Interviewer: What surface of the target does the binder cover?

Designer: A stretch of strands and neighbouring loops on a bacterial DUF6265 domain-containing protein, where hydrophobic side chains lie among charged ones. The minibinder meets it mainly with its third and fourth helices. Every structure and outcome here is a prediction, with no binding measurement behind it.

Interviewer: The target sequence is: MSNSATLPTQTVDQLKWLTGHWQGTYEGNPATETWANAHNNTLIGTFQCTSSRGVRYVELLRIFPEDDQLKLTILHLKEDLSSVLPTEISLEFKITEITASSFTALSPDPEFPNTMVYNIQGDKITGYTLIDDHRRDFYLTAFEPNP

The starting binder is: DDEIFADLEALLSDPDRLTADSATEEFEKVVDQADEDFDVAGIASRAAKAVQALEAAGIVPPSKTERFERRVASSLRRGITPQEVLELFLDALS

Co-folded model of the target and the binder:
């Protein structure tokens, strides 16, 4: 079952299921997320969310190896692709668990505990974020861009 | 809409007027006007600029600025509201 005694190396090939086009909701708000095929052992994704309350932002996401572990970084951009924050802060997560159908990403900063979990089942991704005891769930379904 | 930010932006460009109280008053006006037309990324951006201006004026320590920006960034994915941005802004000033 477990033939990774040390789990010293994680690769983006373990997350091939993430690639593609996804649409659905994030806490009931319309959302889309797209991940390009892996290139140079790196996955690049985008996340876009809108709501009836006017929230409109873009995320640029990267999953890449560093020191034999996968990291996830997230940069928040405005619609015009400038940074939301004046100090271009990239959120950083360590991917602490990968299974055939899931990954867990955890902020390494104990002052800002932040967890993201993705699970796939069929053509659906479900998951959540957990920030300061606030859990937000998201539900995405694979879709084909217009034929 | 740029109009709701005009008074705040003018304040942030005027160090003689900039205080924790004046920044709070102007940002509260922005949040009150945003109820019907949410641009939370624009609101968050201006709040962060306000906190940075207060830091440059010696009113907010750099650690509070960093904390505010990281809290806002980490909360965008969960659908932070203008009122919640205001709450984080007030916490940074306290």
């Amino acid at each position: 079952m477990s033939n990774s005694a040390t789990l010293p190396t994680q690769t983006v090939d373990q997350l091939k299921w993430l690639t593609g086009h996804w649409q659905g909701t994030y806490e009931g708000n319309p959302a889309t997320e797209t991940w390009a095929n892996a290139h140079n052992n790196t996955l690049i994704g985008t996340f876009q969310c809108t709501s009836s309350r006017g929230v409109r932002y873009v995320e640029l996401l990267r999953i890449f190896p560093e020191d034999d572990q996968l990291k996830l970084t997230i940069l928040h951009l405005k619609e015009d692709l400038s940074s939301v924050l004046p100090t271009e802060i990239s959120l950083e997560f360590k991917i602490t668990e990968i299974t055939a159908s899931s990954f867990t990403a955890l902020s390494p900063d104990p002052e800002f505990p932040n967890t993201m979990v993705y699970n796939i089942q069929g053509d659906k991704i479900t998951g959540y974020t957990l920030i300061d005891d606030h859990r937000r769930d998201f539900y995405l379904t694979a879709f084909e861009p217009n034929p | 809409d740029d109009e709701i930010f005009a008074d705040l932006e003018a304040l942030l460009s005027d160090p003689d007027r900039l205080t924790a109280d004046s920044a709070t008053e102007e940002f509260e006006k922005v949040v009150d006007q945003a109820d019907e037309d949410f641009d939370v990324a624009g609101i968050a951006s201006r709040a962060a600029k306000a906190v940075q201006a207060l830091e440059a004026a010696g009113i907010v320590p750099p650690s509070k600025t960093e904390r505010f920006e990281r809290r806002v960034a980490s909360s965008l994915r969960r659908g932070i509201t203008p009122q919640e941005v205001l709450e984080l802004f007030l916490d940074a000033l306290s």

Each round makes replacements in the running best, initially this binder. What comes of Leu76Ile with Arg77Tyr, in helix 4?

Designer: The pair is predicted to be deleterious. Binder Arg77 forms salt bridges with target Glu33 and Glu59, which tyrosine gives up for a largely hydrophobic patch. Ile76 keeps target Val84 but loses Tyr57 and His76. Either loss could matter.

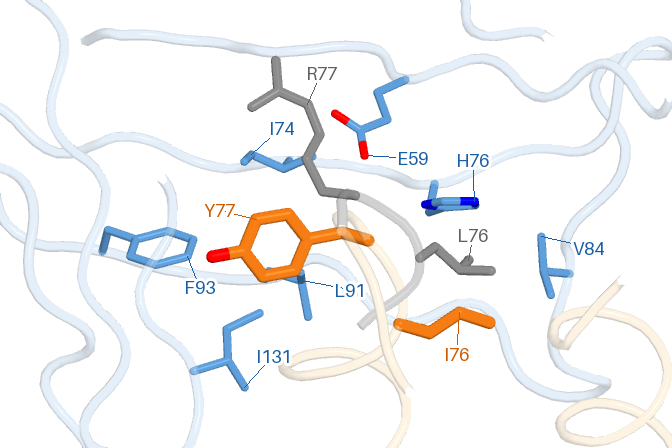
Arg77Tyr and Leu76Ile near target Glu59, His76 and Val84, with old side chains gray, new ones orange and target residues blue. The close-ups each come from a single predicted structure, whose polar contacts are dashed; the text goes by what most predictions agree on, which may be fewer bonds.

Interviewer: And Arg71Lys with Leu76Arg, on the same helix?

Designer: Predicted affinity is much lower. Lys71 still touches target Phe112 but loses the salt bridge to Asp132. Binder Arg76 retains only target His76. A charge may be poorly suited to leucine's hydrophobic niche, though the two effects can't be separated.

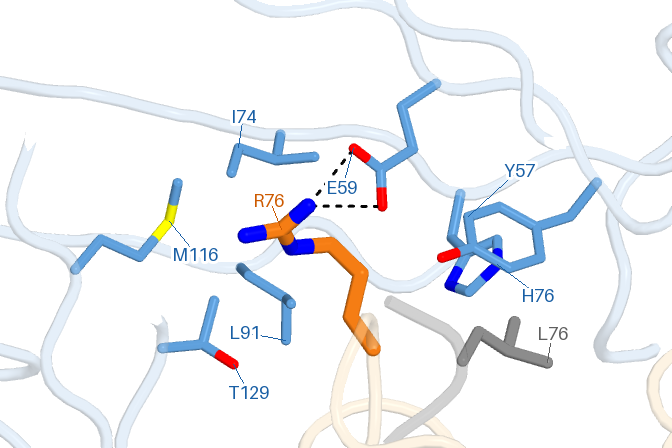
Leu76Arg with target Tyr57, Glu59 and His76.

Interviewer: What about Arg67Phe and Arg70Leu, earlier in that helix?

Designer: The predicted effect is negative. The arginines pair with target Glu111 and Asp109, respectively, and both rest against Phe112. Phe67 finds no stable partner and Leu70 only grazes the target, so hydrophobicity apparently doesn't make up for the lost reach and charge.

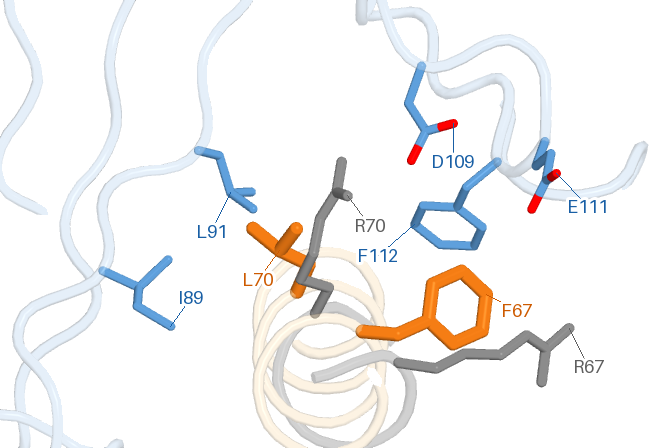
Arg70Leu and Arg67Phe beside target Asp109, Glu111 and Phe112.

Interviewer: How does Phe38Asp, in a binder loop, fare with Glu69Leu in helix 4?

Designer: They are predicted to be neutral. Where phenylalanine just brushes target Arg53, Asp38 makes a salt bridge, and it also hydrogen-bonds to Ser51. Leu69 lies against target Pro86 and Ile89 but lacks glutamate's hydrogen bond to Thr87. Gains and losses may cancel.

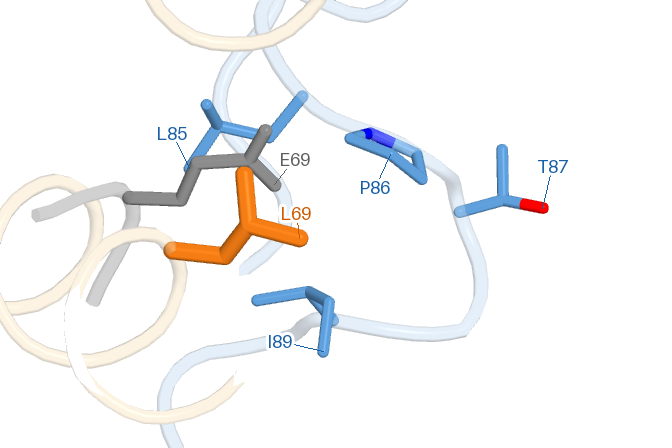
Glu69Leu against target Leu85, Pro86, Thr87 and Ile89.

Interviewer: Suppose Val40Leu, in helix 3, comes with Arg67Lys?

Designer: Predicted affinity is about the same. The longer Leu40 reaches target Arg56 and Tyr57, where valine has no lasting contact. Lys67 stays on target Phe112 but drops the salt bridge to Glu111.

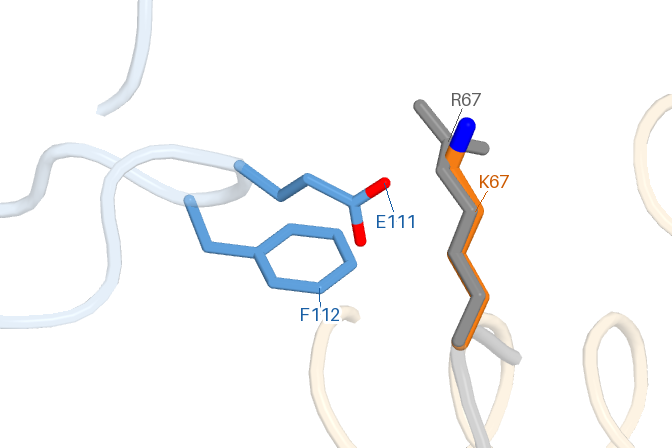
Arg67Lys beside target Glu111 and Phe112.

Interviewer: What does Leu76Tyr do alone?

Designer: It is predicted to destabilize the complex. Tyrosine touches the same target residues as leucine, Tyr57, His76 and Val84, and keeps the backbone hydrogen bond to Tyr57. The contacts don't explain the decline, and the starting binder remains the running best.

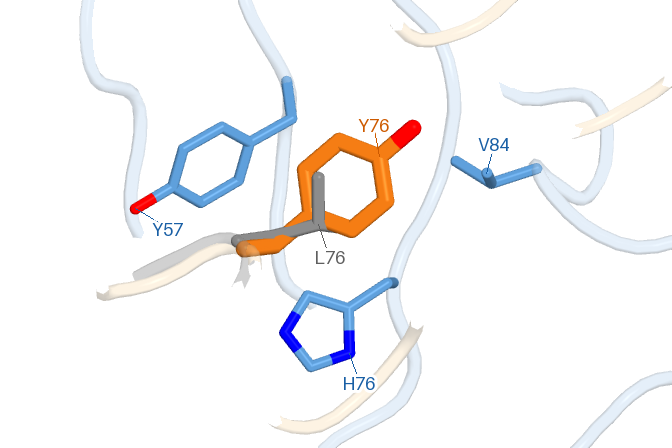
Leu76Tyr among target Tyr57, His76 and Val84.

Interviewer: And Arg67Lys with Glu69Val?

Designer: By the model, binding is about equally likely. Lys67 again loses target Glu111, while Val69 exchanges the Thr87 hydrogen bond for contact with Pro86. Binder Arg70, Ala73 and Ser74 pick up hydrogen bonds, perhaps compensating.

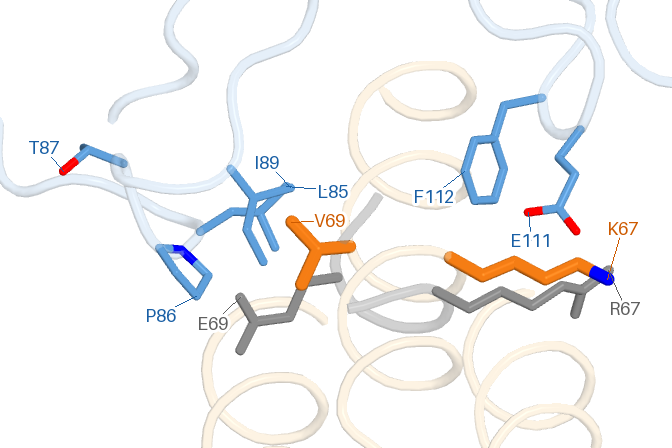
Glu69Val and Arg67Lys near target Pro86, Thr87, Glu111 and Phe112.

Interviewer: What happens with Val40Phe?

Designer: The predicted effect is negligible. Despite its size, the ring only skims target Arg56. Elsewhere, binder Asp1 gains a salt bridge to target Arg53, while binder Glu69 and Arg70 slip off target Ile89.

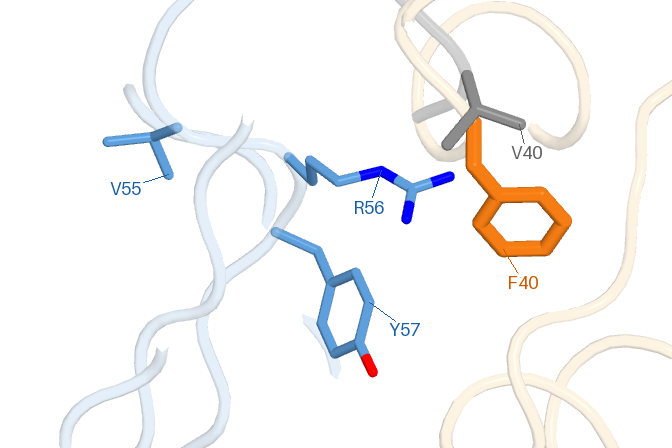
Val40Phe near target Val55, Arg56 and Tyr57.

Interviewer: How about Arg70Tyr?

Designer: That is predicted to be neutral. The tyrosine leaves arginine's target partners, Ile89, Asp109 and Phe112, to settle against Leu91 and Asn114 and hydrogen-bond to Ser107. The Asp109 salt bridge therefore seems dispensable when other contacts take its place.

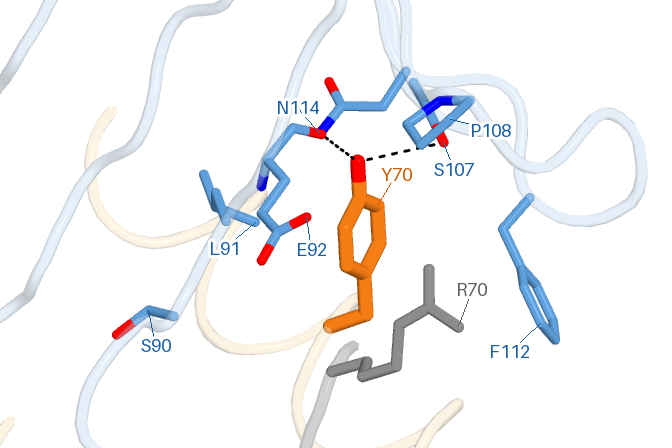
Arg70Tyr with target Leu91, Ser107, Phe112 and Asn114.

Interviewer: What of Phe38Tyr together with Ala44Pro, in helix 3?

Designer: Predicted affinity hardly moves, so the running best is still the starting binder. Tyr38 sits more fully against target Arg53. Pro44 grazes target Leu85 much as alanine grazes Val84, which suggests a position at the fringe of the interface.

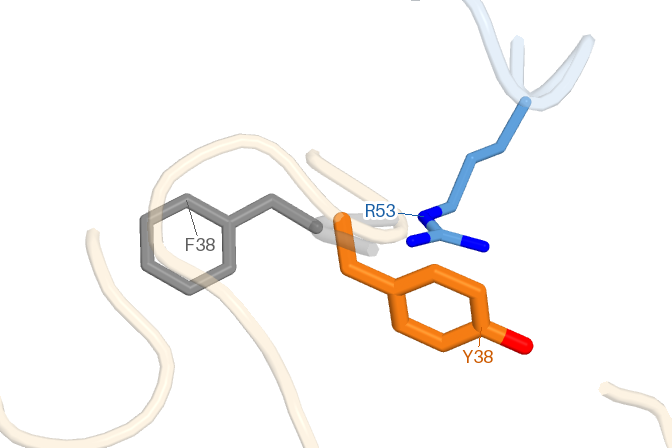
Phe38Tyr beside target Arg53, with the old binder laid onto the new pose.

Interviewer: And Glu69Lys with Ala73Ile, both in helix 4?

Designer: They are predicted to stabilize the complex, and both enter the running best. Ala73 touches only target Leu91, whereas isoleucine also reaches His76 and Leu85, and its backbone hydrogen-bonds to that histidine. Lys69 keeps target Leu85 and Ile89 but loses the Thr87 hydrogen bond. Filling hydrophobic space is a plausible cause, although neither replacement is tested alone.

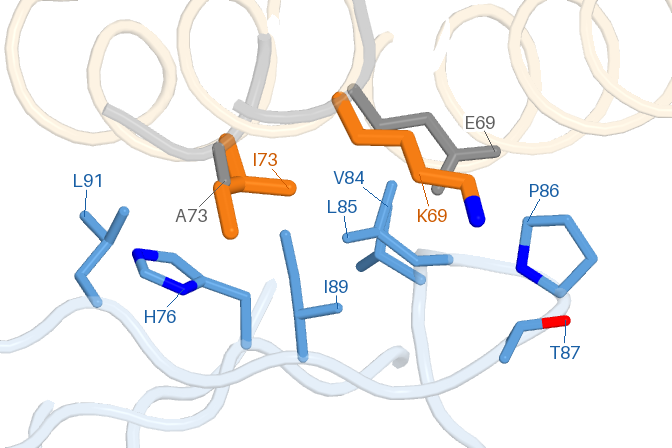
Ala73Ile and Glu69Lys among target His76, Leu85, Ile89 and Leu91.

Interviewer: What does Leu76Tyr do in this new setting?

Designer: Predicted affinity is lower, so leucine stays. The ring again finds no new partner. Elsewhere, binder Ser45 and Arg67 lose hydrogen bonds to the target backbone, and binder Asp1 loses its salt bridge. The extra bulk may shift the binder slightly.

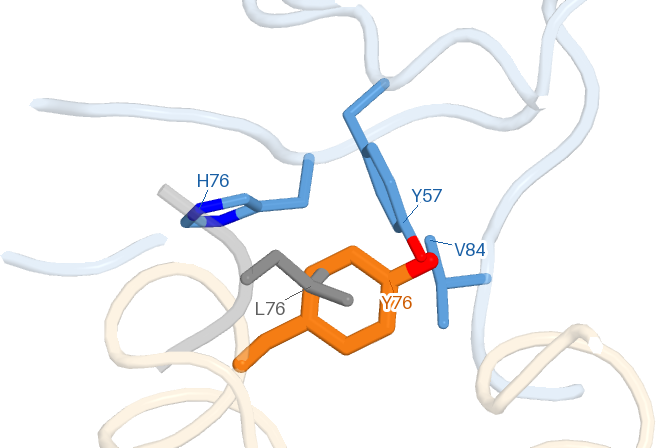
Leu76Tyr with target Tyr57, His76 and Val84.

Interviewer: And if Leu76Tyr comes with Ala41His, in helix 3?

Designer: That design is more likely to bind, by the model, and becomes the running best. Where alanine makes only glancing contacts, His41 hydrogen-bonds to the backbone of target Arg56 and leans on Lys78. Binder Tyr76 and Val40 now both reach target Val55. Since tyrosine alone is predicted to be deleterious, histidine makes the difference here, perhaps by seating helix 3 so the ring fits. Its effect without the tyrosine is unknown.

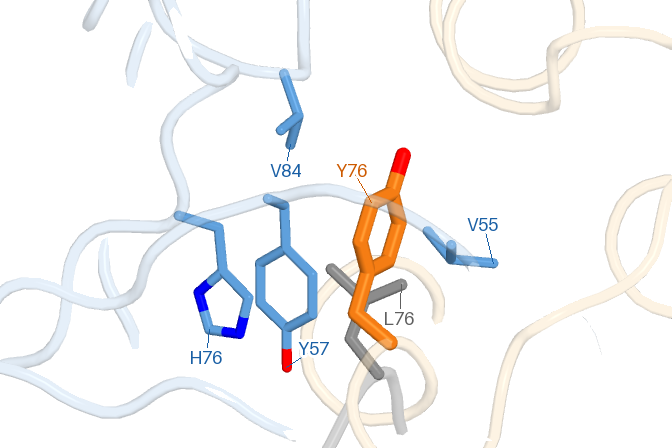
Leu76Tyr among target Val55, Tyr57, His76 and Val84.

Interviewer: What follows from Val40Ala?

Designer: The predicted effect is strongly negative. Alanine no longer reaches target Val55, binder Tyr76 loses that contact too, and binder His41 loses its hydrogen bond. Valine apparently supports this whole cluster. The neutral predictions for leucine and phenylalanine come from the starting binder, where the cluster is absent.

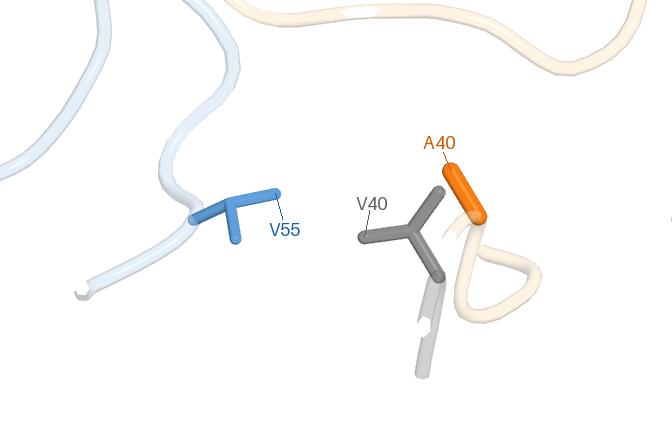
Val40Ala beside target Val55.

Interviewer: How about Gln52Leu in helix 3, with Arg78Asp in helix 4?

Designer: Together they are predicted to be highly deleterious. Leu52 touches target Thr87 but cannot make glutamine's hydrogen bond to it. Asp78 turns a like-charge encounter with target Arg136 into a salt bridge. That looks favorable, but this round can't apportion the effect.

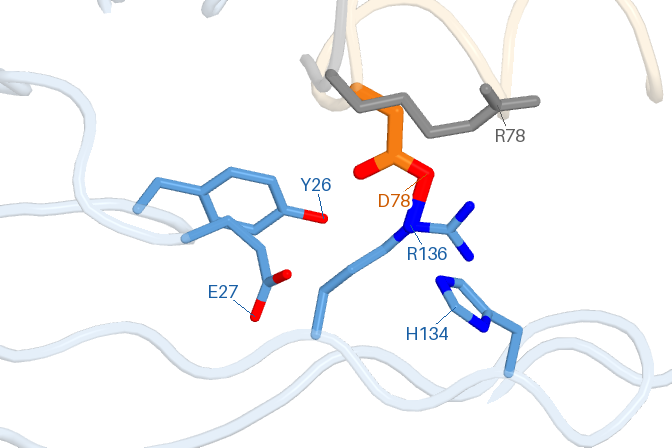
Arg78Asp near target Tyr26, His134 and Arg136.

Interviewer: And Arg78Asp by itself?

Designer: It is predicted to be beneficial and joins the running best. The salt bridge to target Arg136 forms again, probably helping by replacing repulsion with attraction. Binder Arg70 also gains a salt bridge to target Glu92, while binder Arg67 loses its own to Glu111. The comparison pins the previous round's drop on Gln52Leu, plausibly through the lost hydrogen bond.

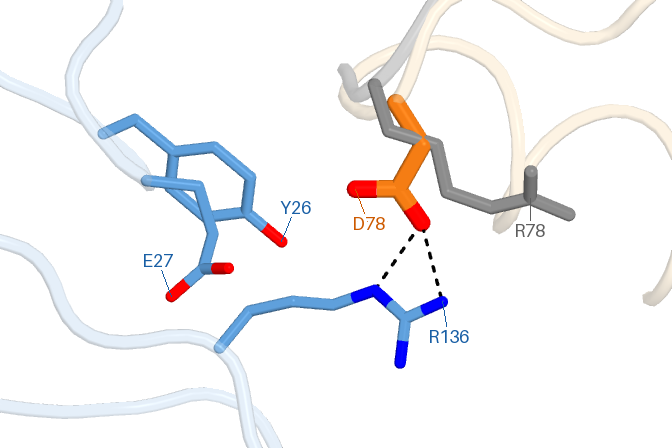
Arg78Asp with target Tyr26, Glu27 and Arg136.

Interviewer: Which design is best overall?

Designer: This one, carrying Ala41His, Glu69Lys, Ala73Ile, Leu76Tyr and Arg78Asp. Its predicted affinity is far higher than the starting binder's, and the interface is modelled with confidence.

Its sequence is: DDEIFADLEALLSDPDRLTADSATEEFEKVVDQADEDFDVHGIASRAAKAVQALEAAGIVPPSKTERFKRRVISSYRDGITPQEVLELFLDALS

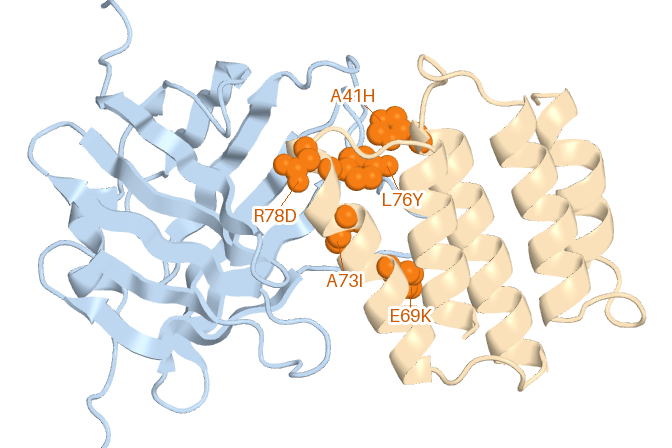
The whole final complex, with the target pale blue, the binder pale orange and side chains that differ from the start as orange spheres.

Interviewer: So what does this target want from a binder?

Designer: The predictions favor hydrophobic side chains along helix 4, flanked by complementary charges. Binder Ile73, introduced alongside Lys69, fills the space by target His76, Leu85 and Leu91. Binder position 76 suits leucine, or tyrosine when His41 accompanies it. In that arrangement, binder Val40 is needed against target Val55.

Among polar residues, the predictions favor an acid at binder position 78 facing target Arg136, and glutamine at binder position 52 to hydrogen-bond with target Thr87. Binder Arg77 and Arg71 pair with target Glu59 and Asp132 and look worth keeping, though each is only changed alongside position 76. Binder positions 38, 44, 67 and 69 appear more tolerant, and 70 accepts tyrosine.

The predictions argue against shrinking binder Val40, putting leucine at 52, leaving a positive charge at 78, or using tyrosine at 76 without its histidine partner. With less certainty about which partner is responsible, they also disfavor the pairs that put isoleucine or arginine at 76, and the one that makes both 67 and 70 hydrophobic.